User: The target is a transglycosylase from Bacillaceae: MNVTCNEGCQKEFKITEIKTDLVEKLPGNVERFYFACPNCAQVYTSYFLDDSMKEMQQEIRELKSKQNLKIKQKNRLMTLTRKLAAMNERHKKAYREATENHG

The starting binder is a nanobody: QVQLVESGGGLVQAGDSLRLSCAASGRIYDLYAVAWFRQAPGKEREFVAAIESSGSLTYYADSVRGRFTISKDNAKNTVNLRMNSLKSEDTAIYYCAAMLVLLDDDIDTEKLYDYWGQGTQVTVSS

Which site are we looking at?

Expert: The site combines target strands, including residues 2–5, F35 and 44–47, with nearby loops and a helical surface that includes R61, K64, R82 and K92. Numbering is sequential along each chain, without an antibody scheme. Every structure and binding outcome here is a computational prediction, not a measurement. Each step is compared with the template, meaning the best design so far.

User: What do Y29F and M99E do to the binder?

Expert: Together they are predicted to be damaging. They remove a hydroxyl from CDR1 and add a negative charge to CDR3. Neither the starting design nor this variant docks reliably, so contacts cannot explain the difference.

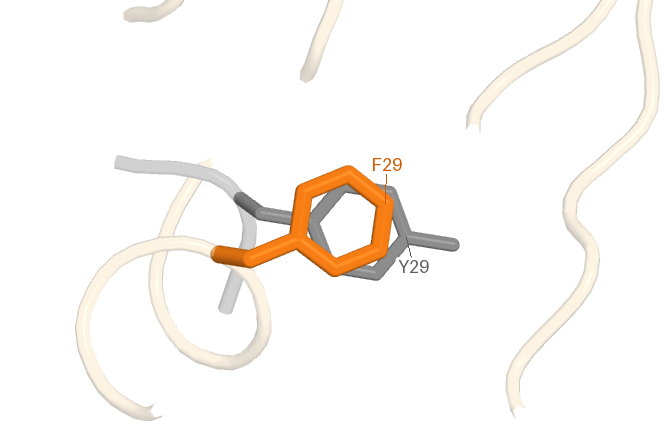
Y29F, with no target residue near enough to draw; close-ups show old side chains in gray, new ones in orange and target residues in blue. Each close-up shows one of several predicted models, with close polar atoms joined by dashes; the text counts only contacts that most of the models share.

User: What about Y59W, L100P and D108I?

Expert: This step is predicted to be damaging. It enlarges a CDR2 aromatic ring, while CDR3 gains a backbone-restricting proline and loses a charge. The pose stays uncertain, and no single substitution can be blamed.

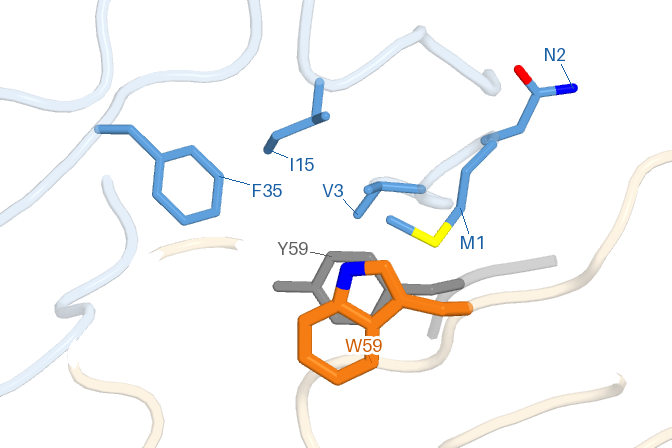
Y59W beside target M1, V3, I15 and F35.

User: And S54T with Y59N?

Expert: The pair is predicted to be damaging. CDR2 gains a methyl group and trades a ring for a small amide, with no dependable interface to interpret.

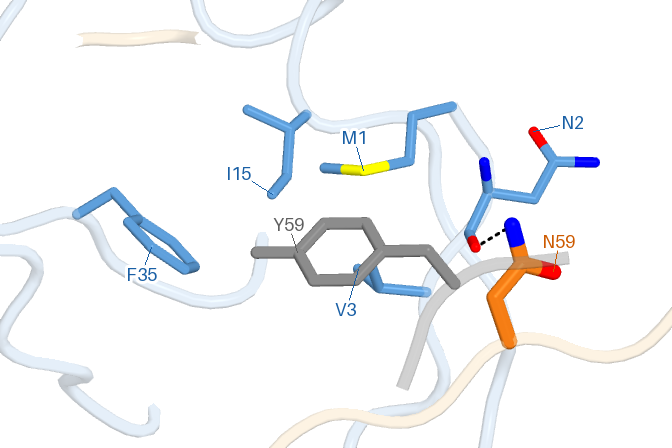
Y59N with target M1, V3, I15 and F35.

User: How does D114A fare?

Expert: Removing this CDR3 carboxylate is predicted to be damaging. The acid may be useful, though no partner for it can be assigned in these models.

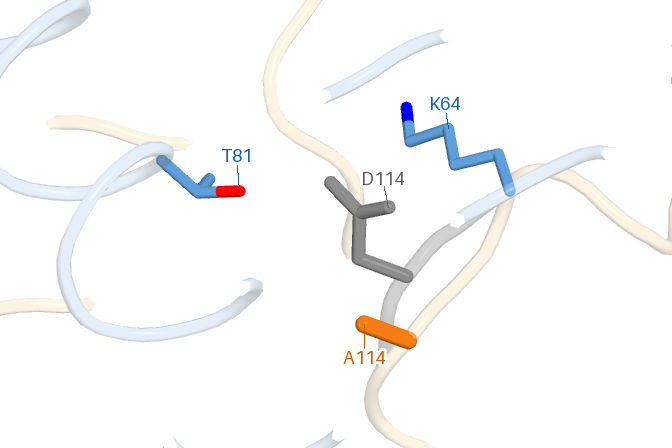
D114A near target K64 and T81.

User: Suppose we combine L57Y and Y59F?

Expert: That is predicted to be damaging. One CDR2 position becomes aromatic and the other loses its hydroxyl, but the binder's placement remains unresolved.

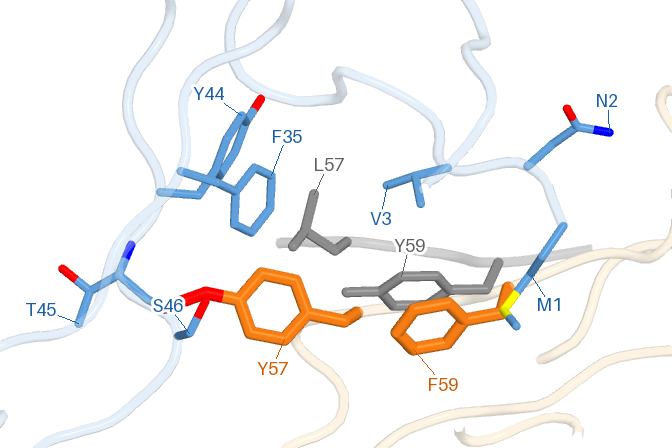
L57Y and Y59F among target M1, V3, F35 and Y44.

User: What does Y59Q do alone?

Expert: Glutamine is predicted to be damaging here. A flexible amide seems a poor replacement for the CDR2 tyrosine, although no reliable contacts show why.

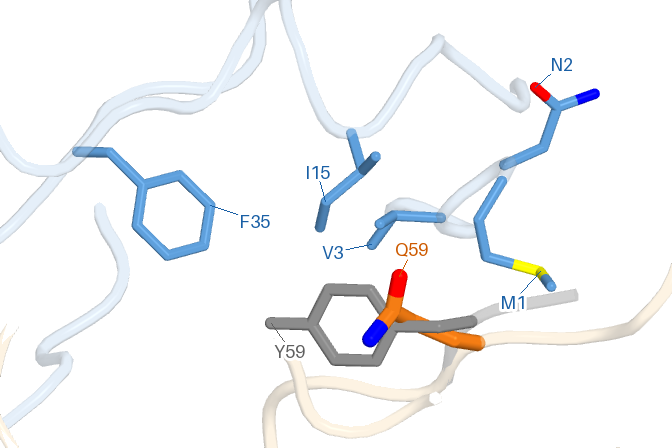
Y59Q alongside target M1, V3 and F35.

User: And Y59L?

Expert: Leucine, too, is predicted to be damaging. The pose is still unsettled, but hydrophobicity alone apparently cannot replace what tyrosine offers.

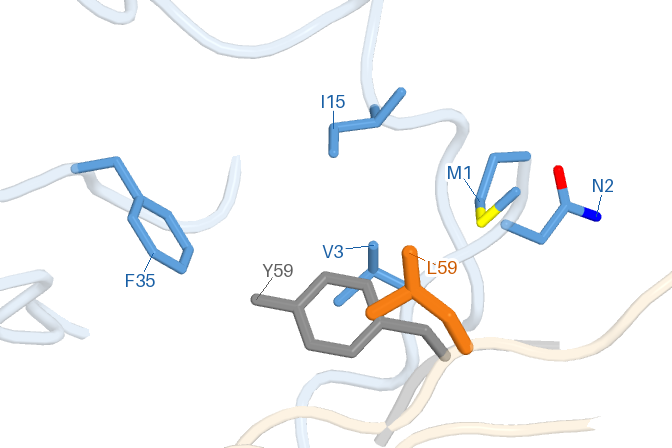
Y59L alongside target M1, V3 and F35.

User: What happens with D30I, T58I and L103H?

Expert: The trio is predicted to be damaging. CDR1 and CDR2 each swap a polar side chain for isoleucine, and CDR3 gains an imidazole. No convincing complex emerges to explain the result.

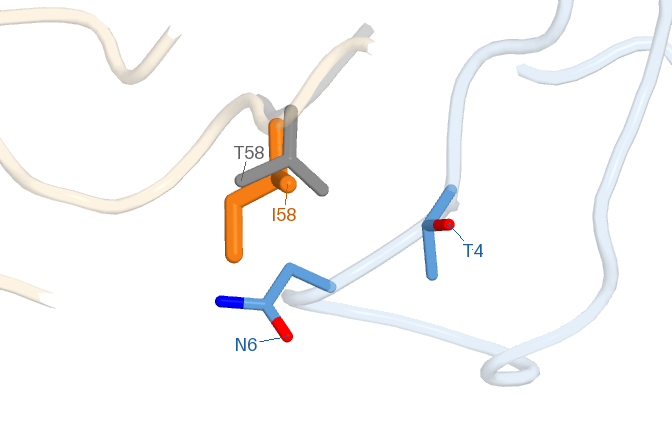
T58I beside target T4 and N6.

User: How about L57H, L103Y and L112W?

Expert: These are jointly predicted to be damaging. Rings replace one leucine in CDR2 and two in CDR3, without settling where the binder sits.

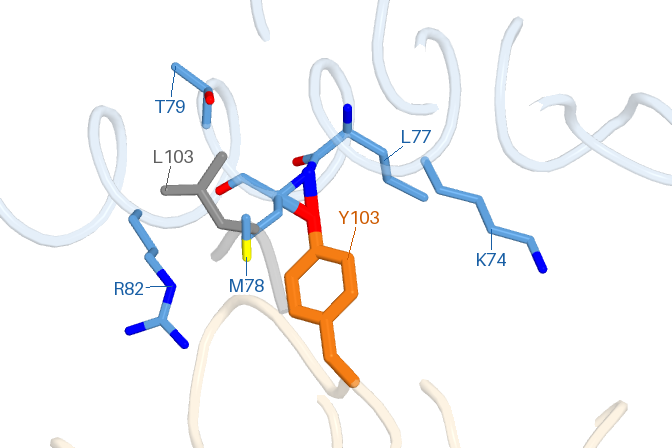
L103Y, with the binders superimposed, near target M78, T79 and R82.

User: And Y59F paired with L100F?

Expert: Phenylalanine at these CDR2 and CDR3 positions is predicted to be damaging. The effects of the lost hydroxyl and added bulk cannot be separated, and docking remains doubtful.

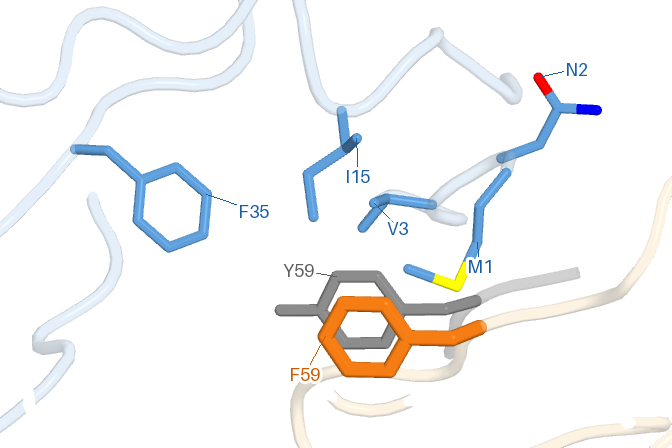
Y59F with target M1, V3 and F35.

User: What of R27N, L57N and D108L?

Expert: This combination is predicted to be damaging. CDR1 and CDR3 each lose a charge and CDR2 loses a hydrophobic side chain, with no trustworthy contacts to consult.

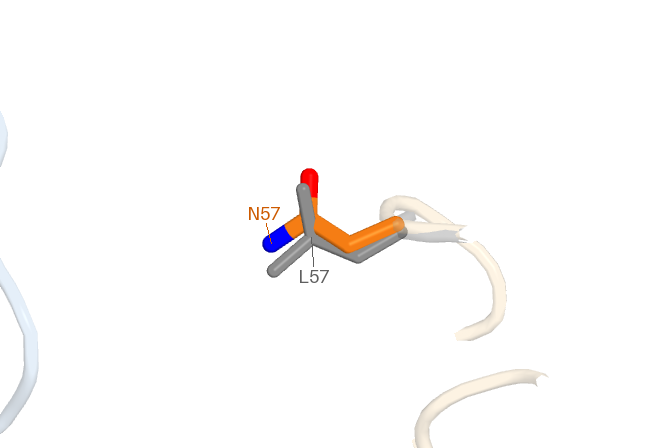
L57N, with the binders superimposed and no target residue within drawing distance.

User: Does S56T change anything?

Expert: Yes, it is predicted to be damaging, so the starting design remains the template. Threonine adds a branch next to the CDR2 backbone, but the uncertain pose leaves the cause open.

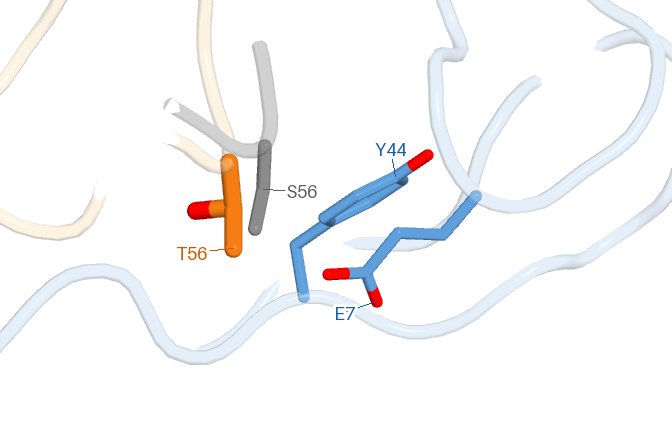
S56T near target E7 and Y44.

User: What about E52R with D105L?

Expert: This step is predicted to be advantageous, and both substitutions enter the template. A well-defined pose now appears. In CDR2, R52 hydrogen-bonds to the backbone of target T45, while L105 in CDR3 rests against target I15. Arginine can donate a hydrogen bond to a backbone carbonyl, which glutamate cannot, and leucine suits a nonpolar neighbor better than aspartate does. Either or both could account for the gain.

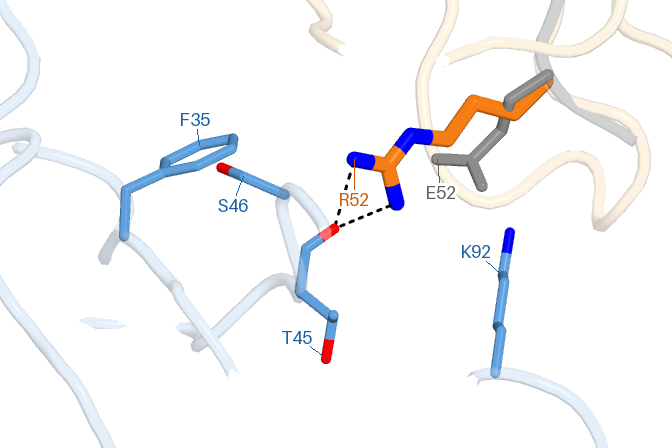
E52R, with the binders superimposed, among target F35, T45, S46 and K92.

User: How do L31Q, L57R and T58R fare?

Expert: They are predicted to be severely damaging, and the defined pose is lost. In the template, L31 in CDR1 has no consistent target contact. In CDR2, however, L57 nestles against target V3, F35 and Y44, while T58 pairs backbones with target T4 and hydrogen-bonds to N6. Long, charged arginines plausibly fit badly into this hydrophobic patch and close strand pairing, though no substitution is isolated.

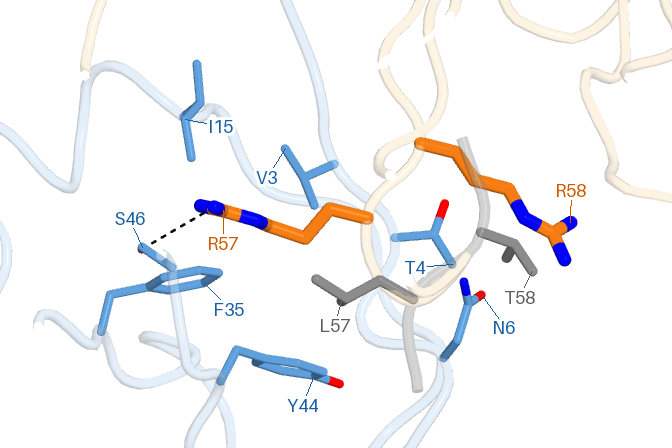
L57R and T58R among target V3, T4, N6, F35 and Y44.

User: And R52G?

Expert: Glycine is predicted to be highly damaging. It removes the CDR2 side chain that reaches the backbone of target T45, and the binder no longer docks reliably. This suggests that R52 anchors the pose and that binder L105 cannot hold it unaided.

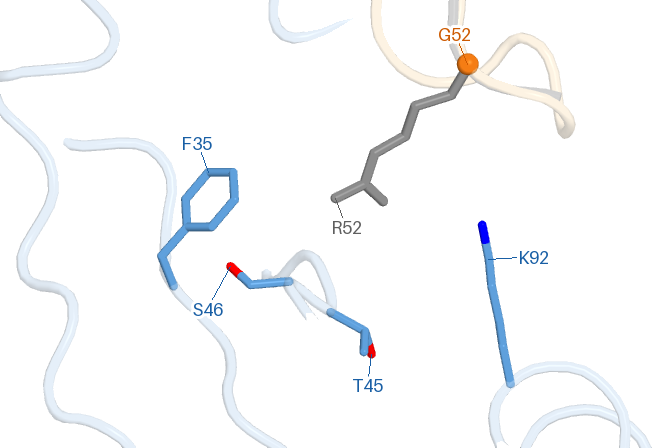
R52G, with the binders superimposed, near target F35, T45, S46 and K92.

User: What do L57R, Y59F and L100M do?

Expert: The set is predicted to be strongly damaging. In the template, CDR2's L57 lies against target V3, F35 and Y44, and its Y59 against M1 and V3; CDR3's L100 touches target A85. The variant has no dependable pose. A charge in the hydrophobic patch is again a reasonable suspect, but the other substitutions may contribute.

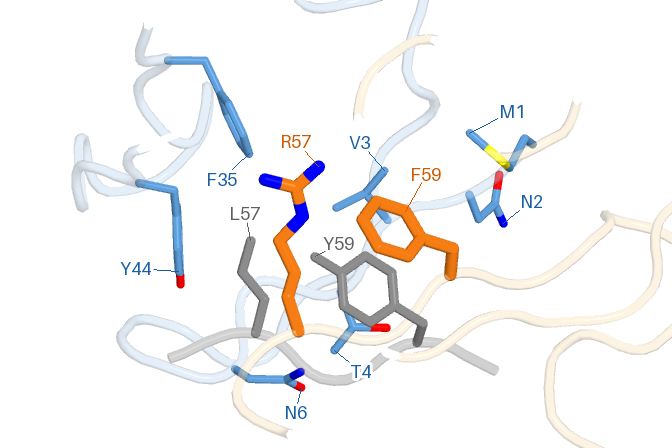
L57R and Y59F beside target M1, V3, F35 and Y44.

User: How about S54D, G55R and T58S?

Expert: These CDR2 substitutions are predicted to be advantageous, and all are carried forward. Where S54 has no steady partner, D54 forms a salt bridge with target K92, though it also approaches the like-charged target E7. G55 only grazes target N6, whereas R55 hydrogen-bonds to it through the binder's backbone. S58 keeps threonine's bonds to target T4 and N6.

CDR3 contacts shift too. Binder D104 gains target F35 and S46, binder L102 leaves target L84, and binder D114 switches its salt bridge from target R82 to K64. The new polar contacts may explain the gain, but credit belongs to the group.

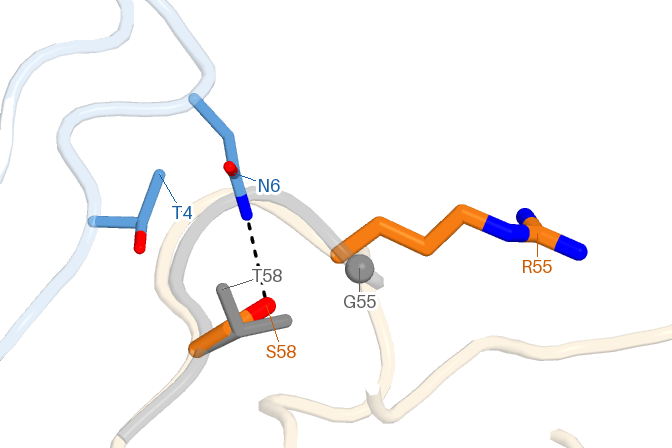
T58S and G55R, with the binders superimposed, beside target T4 and N6.

User: What does L112D do?

Expert: It is predicted to be strongly advantageous and joins the template. In CDR3, L112 hydrogen-bonds to target K64 through its backbone; aspartate instead forms a salt bridge with that lysine, alongside binder D114. Better charge matching is the likely benefit.

Elsewhere, binder Y32 gains a hydrogen bond to the backbone of target S46, and binder V101 and L103 settle against target A85 and I60, respectively. Binder D104 gives up target F35 and S46, and binder L105 leaves target I15, so those contacts appear dispensable.

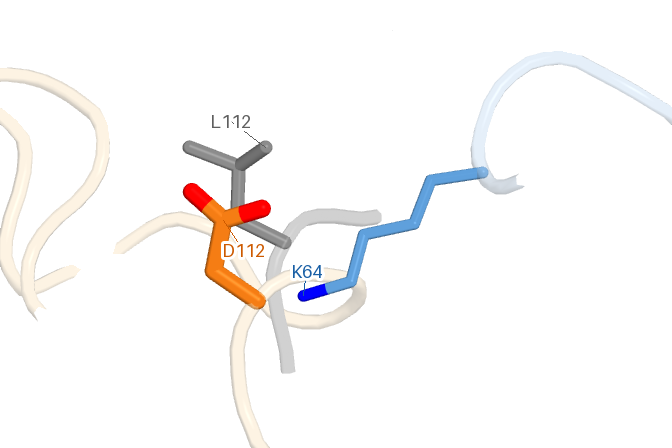
L112D beside target K64.

User: And S58G?

Expert: This substitution is predicted to be severely damaging. The CDR2 backbone still pairs with target T4, but the hydrogen bond to target N6 disappears. Binder L105 also loses target D21, and binder D54 moves away from the unfavorable target E7, evidently without compensating. Serine and threonine both bond to N6, so the hydroxyl probably matters; glycine's flexibility may add to the cost.

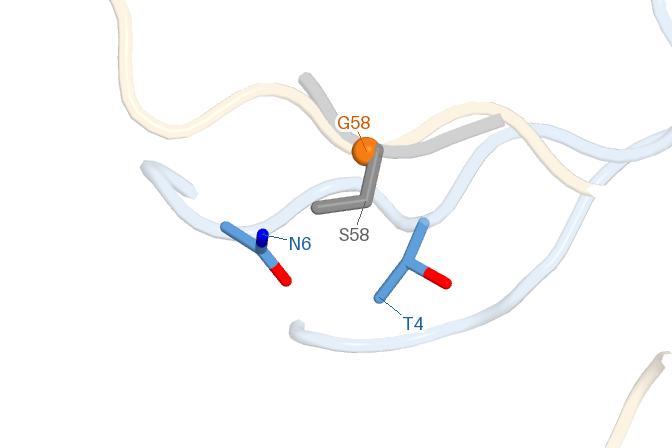
S58G beside target T4 and N6.

User: Which design is best overall?

Expert: The one carrying E52R, S54D, G55R, T58S, D105L and L112D, which has a confidently modelled interface and is predicted to be far better than the start: QVQLVESGGGLVQAGDSLRLSCAASGRIYDLYAVAWFRQAPGKEREFVAAIRSDRSLSYYADSVRGRFTISKDNAKNTVNLRMNSLKSEDTAIYYCAAMLVLLDLDIDTEKDYDYWGQGTQVTVSS

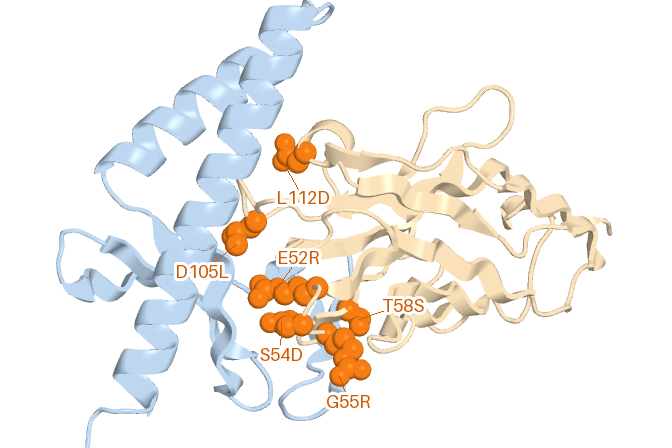
The whole final complex, with the target in pale blue, the binder in pale orange and side chains that differ from the start as orange spheres.

User: So what does this target want from a binder?

Expert: Along the target's strands, the predictions favor a CDR2 whose backbone pairs with target T4 and N6. It works best with arginine at binder position 52 to reach the target T45 backbone, and a small hydroxyl side chain at 58 for target N6. Binder L57 and Y59 cover the hydrophobic surface of target M1, V3, F35 and Y44, with framework residues adding contacts around the target's N-terminus.

On the helices, they favor acids facing positive charges: binder D112 and D114 at target K64 and, with less direct evidence, binder D54 at target K92 and binder D104 at target R61. Binder L100, V101, L103 and Y115 supply nonpolar packing nearby.

The predictions argue against glycine at binder position 52 or 58. In the starting design, D114A, S56T, Y59Q and Y59L are each unfavorable alone. Charged, polar or aromatic replacements for binder L57 also look risky, although they appear only alongside other substitutions.